# Side-chain requirements of a minibinder for a copper-binding protein

A tryptophan on a β-strand was the most distinctive residue of the site addressed on the target, a copper-binding protein. The starting design was a helical minibinder of 68 residues.

Target sequence: MHTPLRIAGLAASLLCAALPASARDLTKGRTDLPDLVLGDDQGNDYAVSAKDIEMEAGKAYRLRITAKGQKEYKFFAPEFFRGVWMNQIIVNHLEVHMAGPPHHLEFDDQGTMEVEFVTVRAGEFPWFVQGLESRGMTGRFIVK

Starting binder sequence: QSIEEEFEEYYRIAQRLPVSYHSRLVIEELRRLAESGDPEDPEERRERMENLLEVLKYILRRHLEQQQ

The tryptophan, W85, was contacted by H22, S23 and V26 of the binder's second helix and by Y58, I59 and R62 of its third. Nearby, binder E29 formed a salt bridge with target R121, while the first helix lay against target L15 and L19. All structures and binding effects described here were computed and would require experimental confirmation. Each variant was made from the running best and compared with it.

## 1. Binder position 59

With I to M at position 59, the binder was expected to bind about as tightly as before. Both side chains packed against target W85, suggesting that this contact accepted either a branched or a flexible hydrophobic group. Binder S23 lost its hydrogen bond to W85, while Y21 gained contacts with target R82 and P101. The mutation was not retained.

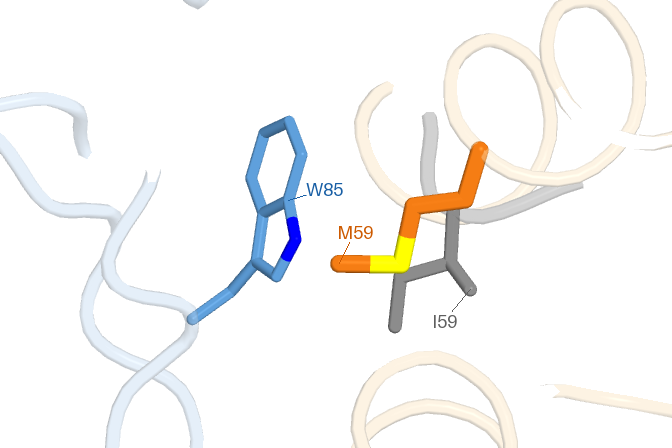
I to M at position 59 beside target W85, with the old side chain in gray, the new one in orange and target residues in blue. Only one of the repeated predictions is pictured each time, with dashes for its possible hydrogen bonds; the text follows the consensus of the predictions, so the two can differ.

## 2. Binder position 29

Changing E to K at position 29 greatly worsened predicted affinity. The glutamate had formed a salt bridge with target R121, and the lysine variant could not be placed reliably on the target. The charge reversal probably turned attraction into repulsion, and E29 was kept.

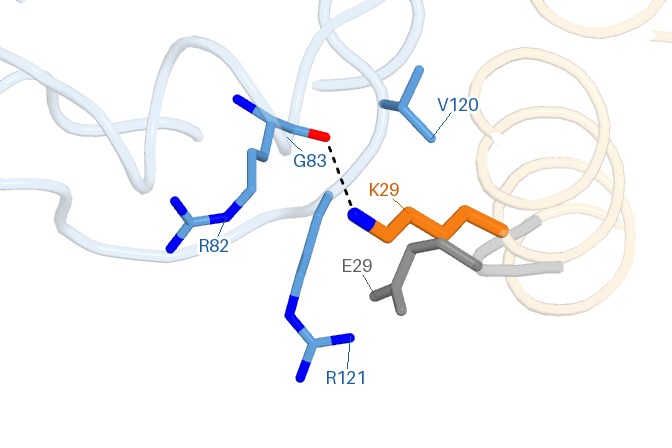
E to K at position 29, with target R82, G83, V120 and R121.

## 3. Binder position 55

Carrying V to W at position 55, the modelled complex appeared far less stable than the running best. The valine had rested against target G58 and V118, whereas the variant had no dependable binding mode. An indole ring was probably too large for a spot so near the target's backbone, and the mutation was discarded.

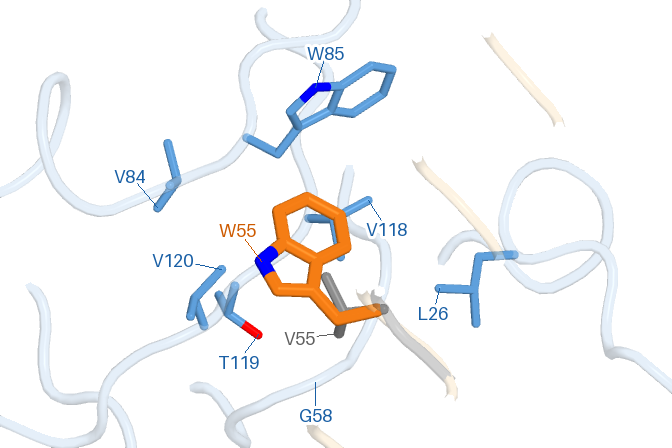
V to W at position 55, with the variant laid onto the earlier pose near target G58, W85 and V118.

## 4. Binder position 67

The binder bearing G in place of Q at position 67 was predicted to hold the target about as well as the running best. Neither residue, near the end of the third helix, made a persistent target contact. A hydrogen bond from binder N51 to the backbone of target A57 disappeared without evident cost. The mutation was not adopted.

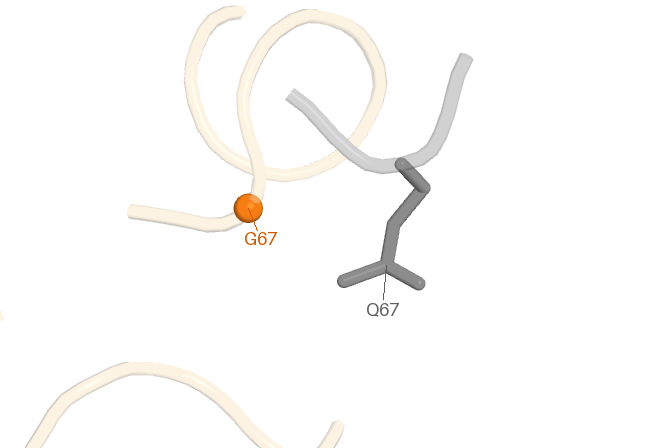
Q to G at position 67, with the old binder laid onto the new pose and no target residue close enough to be drawn.

## 5. Binder position 61

Against the running best, R to I at position 61 was predicted to give a poorer binder. The arginine had packed against target A23, but no trustworthy pose emerged with isoleucine. A short, branched side chain may have lacked the reach or polarity suited to this spot, so R61 stayed.

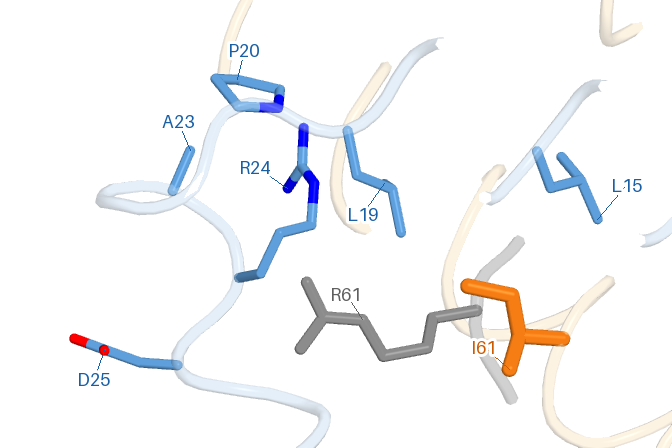
R to I at position 61, with target L19, P20, A23 and R24.

## 6. Binder position 55

The form with V to F at position 55 was computed to grip the target much less tightly. As with tryptophan, the valine's packing on target G58 and V118 gave way to an uncertain pose. The two results together suggested too little room for an aromatic ring, and V55 was retained.

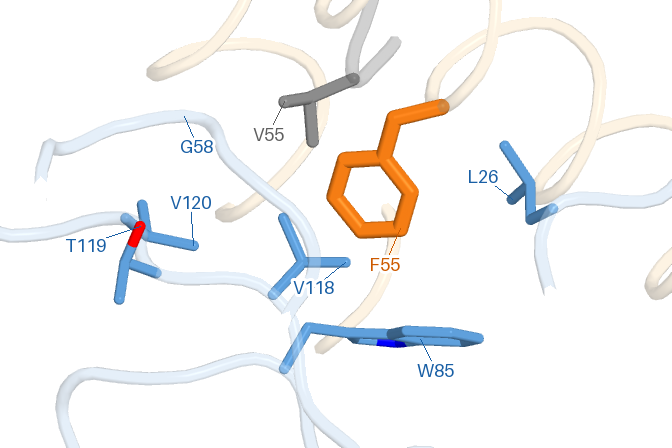
V to F at position 55, with target G58, W85, V118 and V120.

## 7. Binder position 57

Changing K to R at position 57 left predicted affinity essentially unchanged. The lysine had no stable partner, while the arginine reached target A23 in a shifted pose. The exchange preserved the positive charge, and the added contact apparently contributed little. It was not carried forward.

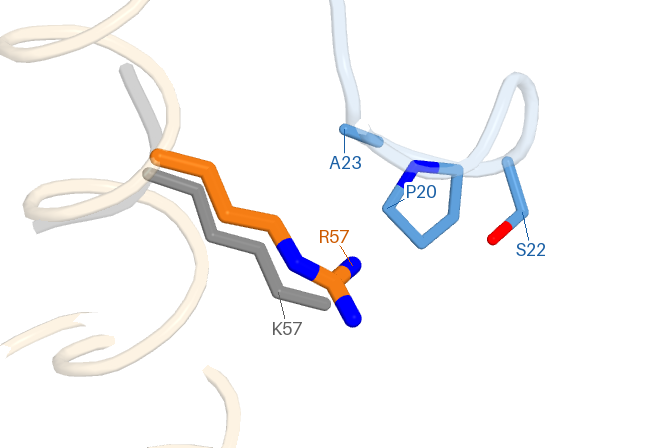
K to R at position 57, with target P20, S22 and A23.

## 8. Binder position 67

Carrying Q to A at position 67, the predicted complex appeared about as stable as the running best. Like glutamine and glycine, alanine formed no lasting target contact, consistent with a position outside the interface. The starting design remained the running best.

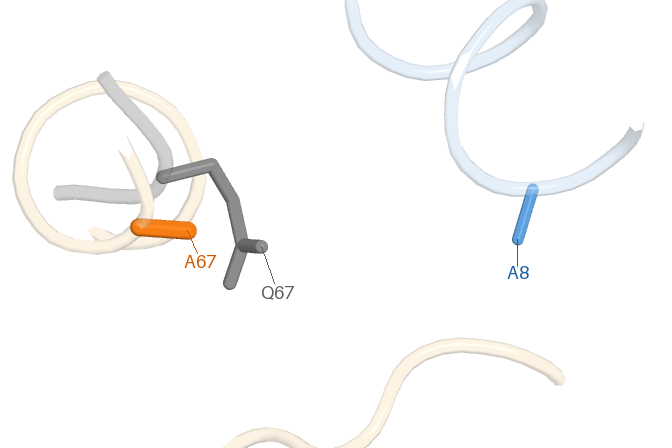
Q to A at position 67, with target A8.

## 9. Binder position 58

The binder bearing Y to M at position 58 was predicted to adhere far better than the running best. The tyrosine had contacted target L26, W85 and V118, whereas the methionine packed only on W85. The pose shifted, and binder H22 gave up W85 and its hydrogen bonds to the V84 and M86 backbone, instead packing on target R82 and bonding to its backbone. Binder I13 also reached target A11.

A slimmer, flexible side chain may have let the helices settle more favorably, even though it had fewer partners itself. This variant became the running best.

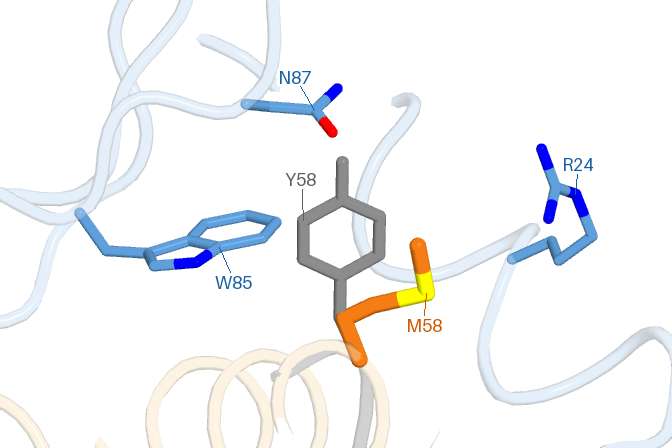
Y to M at position 58, with the old binder laid onto the new pose near target R24, W85 and N87.

## 10. Binder positions 54 and 57

Together, E to F at position 54 and K to R at position 57 were predicted to give a much poorer binder. The glutamate had packed on target L26 and T27 and hydrogen-bonded to the T27 backbone; the phenylalanine lay against R24, D25 and L26 without that bond. Position 57 contacted target L19 both before and after. The pose moved, and binder H22 left target R82 and P101.

Arginine at 57 had been neutral earlier, which cast suspicion on the phenylalanine, but that test preceded M58 and did not settle the cause. Neither mutation was kept.

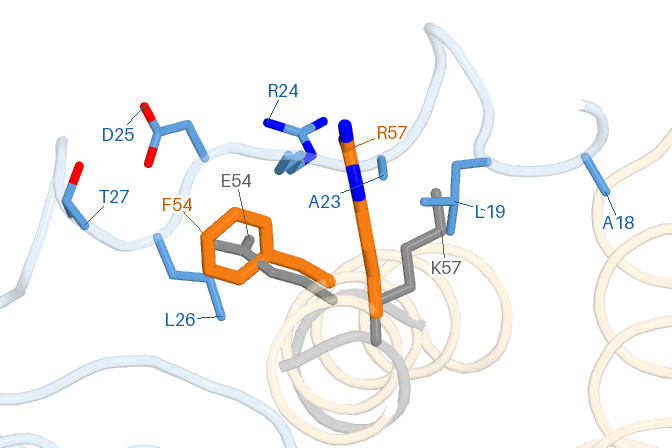
E to F at position 54 and K to R at position 57, with target L19, R24, D25, L26 and T27.

## 11. Binder position 33

With L to A at position 33, the binder was expected to bind far less tightly. The leucine had packed on target A57 and V120, while the alanine only grazed V120. The binder shifted, and its H22 lost target R82. A methyl group was probably too small to cover this nonpolar patch, and L33 was preserved.

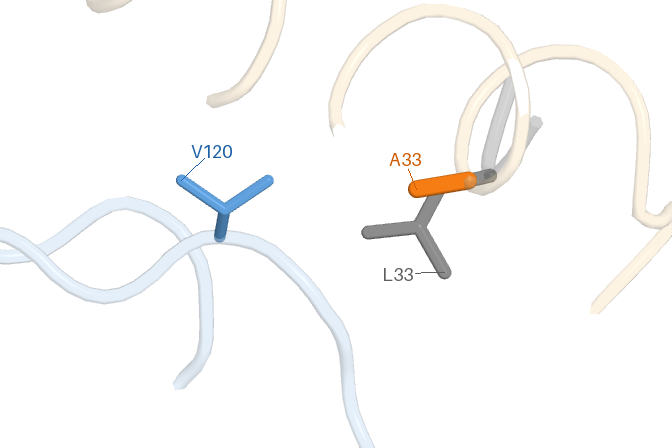
L to A at position 33, with the old binder laid onto the new pose beside target V120.

## 12. Binder position 50

The form with E to S at position 50 was predicted to grip the target much more weakly. The glutamate had no consistent target contact, and the serine merely brushed target R24. Elsewhere, binder R48 lost its hydrogen bond to the target's A57 backbone, and I13 lost target A11. The local contacts did not explain so large an effect, though serine's lower helix propensity may have contributed. E50 was kept.

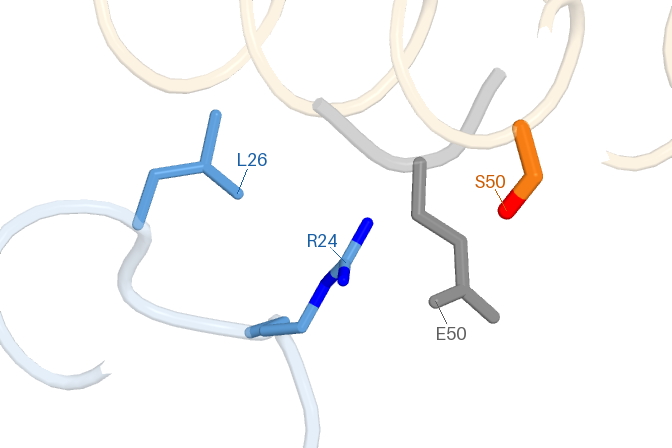
E to S at position 50, with target R24 and L26.

## 13. Binder position 30

Changing L to F at position 30 lowered predicted affinity. The leucine had packed on target V120, but the phenylalanine found no regular partner. In the altered pose, binder Y21 replaced H22 at target R82. The rigid ring presumably fitted less well beside V120, and the mutation was dropped.

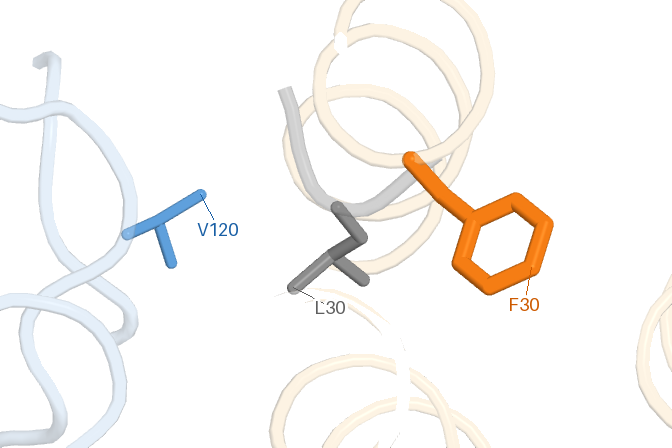
L to F at position 30, with target V120.

## 14. Binder position 6

Carrying E to R at position 6, the computed complex appeared less stable than the running best. Neither side chain on the first helix engaged the target consistently, yet the pose changed: binder Y10 and I13 met target L19, and H22 lost R82. The charge reversal presumably acted indirectly, and it was not retained.

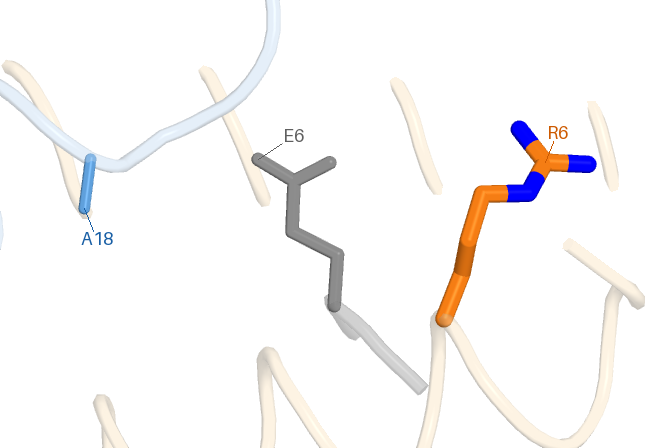
E to R at position 6, with target A18.

## 15. Binder position 29

The binder bearing E to D at position 29 was predicted to hold the target better than the running best. The aspartate kept the salt bridge to target R121 and the contact with V120, and also packed against R121. Binder Y10, I13 and L64 gained contacts with target L19, L15 and C16, respectively. Considered alongside the lysine variant, this suggested that the position needed a negative charge and that the shorter acid fitted more snugly. The variant became the running best.

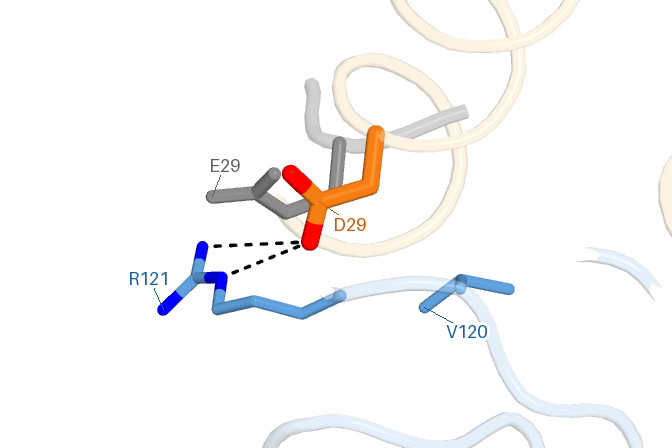
E to D at position 29, with target V120 and R121.

## 16. Binder positions 54 and 60

Against the running best, E to Y at position 54 combined with L to I at position 60 was predicted to give a better binder. The glutamate, which in this design hydrogen-bonded to target S22 and packed on S22 and L26, gave way to a tyrosine packing on L26 and W85. Position 60 lost its marginal contact with target L19.

The ring's contact with W85, which the earlier phenylalanine had not made, offered a plausible explanation. However, neither mutation was tested alone, so neither could be credited. Both were carried forward.

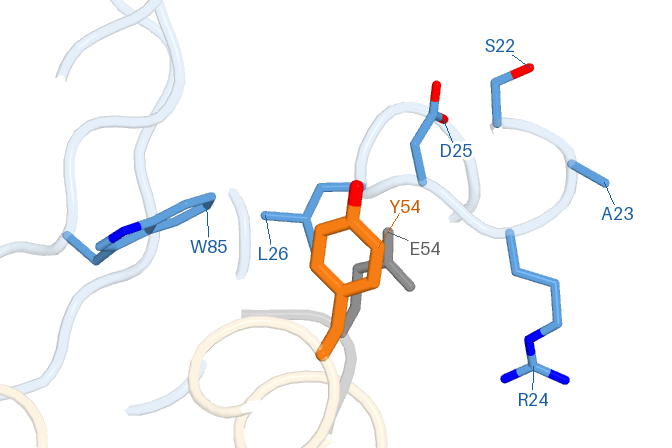
E to Y at position 54, with target S22, L26 and W85.

## The final design and what the target favored

The last variant was the best overall, with a confidently modelled interface and far better predicted binding than the start. It carried E to D at position 29, E to Y at 54, Y to M at 58 and L to I at 60.

Final binder sequence: QSIEEEFEEYYRIAQRLPVSYHSRLVIEDLRRLAESGDPEDPEERRERMENLLYVLKMIIRRHLEQQQ

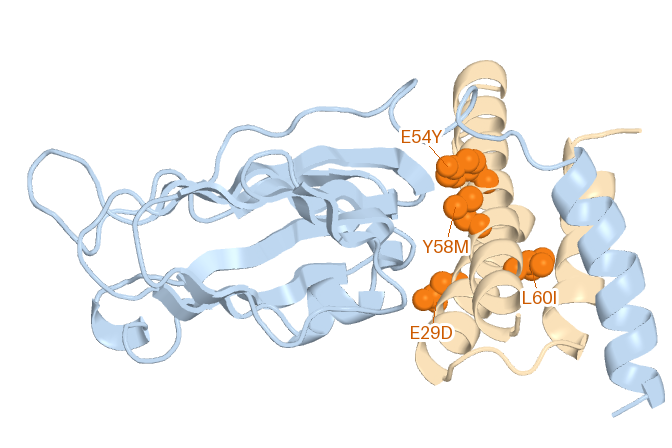
The final complex, with the target in pale blue, the binder in pale orange and the side chains that differ from the start as orange spheres.

The predictions favored a largely hydrophobic cluster around target W85, formed by binder Y54, V55, M58 and I59 and flanked by R62. Position 55 called for a compact side chain, position 58 preferred methionine to tyrosine, and position 59 accepted either isoleucine or methionine. Tyrosine at 54 was supported only in combination with I60.

At target V120 and R121, the predictions favored leucines at binder positions 30 and 33 and an acid at 29, preferably aspartate. Binder H22 against target R82 and R61 along the target's L19–P20 loop also contributed contacts, whereas position 67 appeared tolerant. The changes to avoid were a positive charge at 29, aromatic bulk at 30 or 55, truncation at 33 and isoleucine at 61. Binder E6 and E50 were also best left in place, despite having no sustained contact with the target.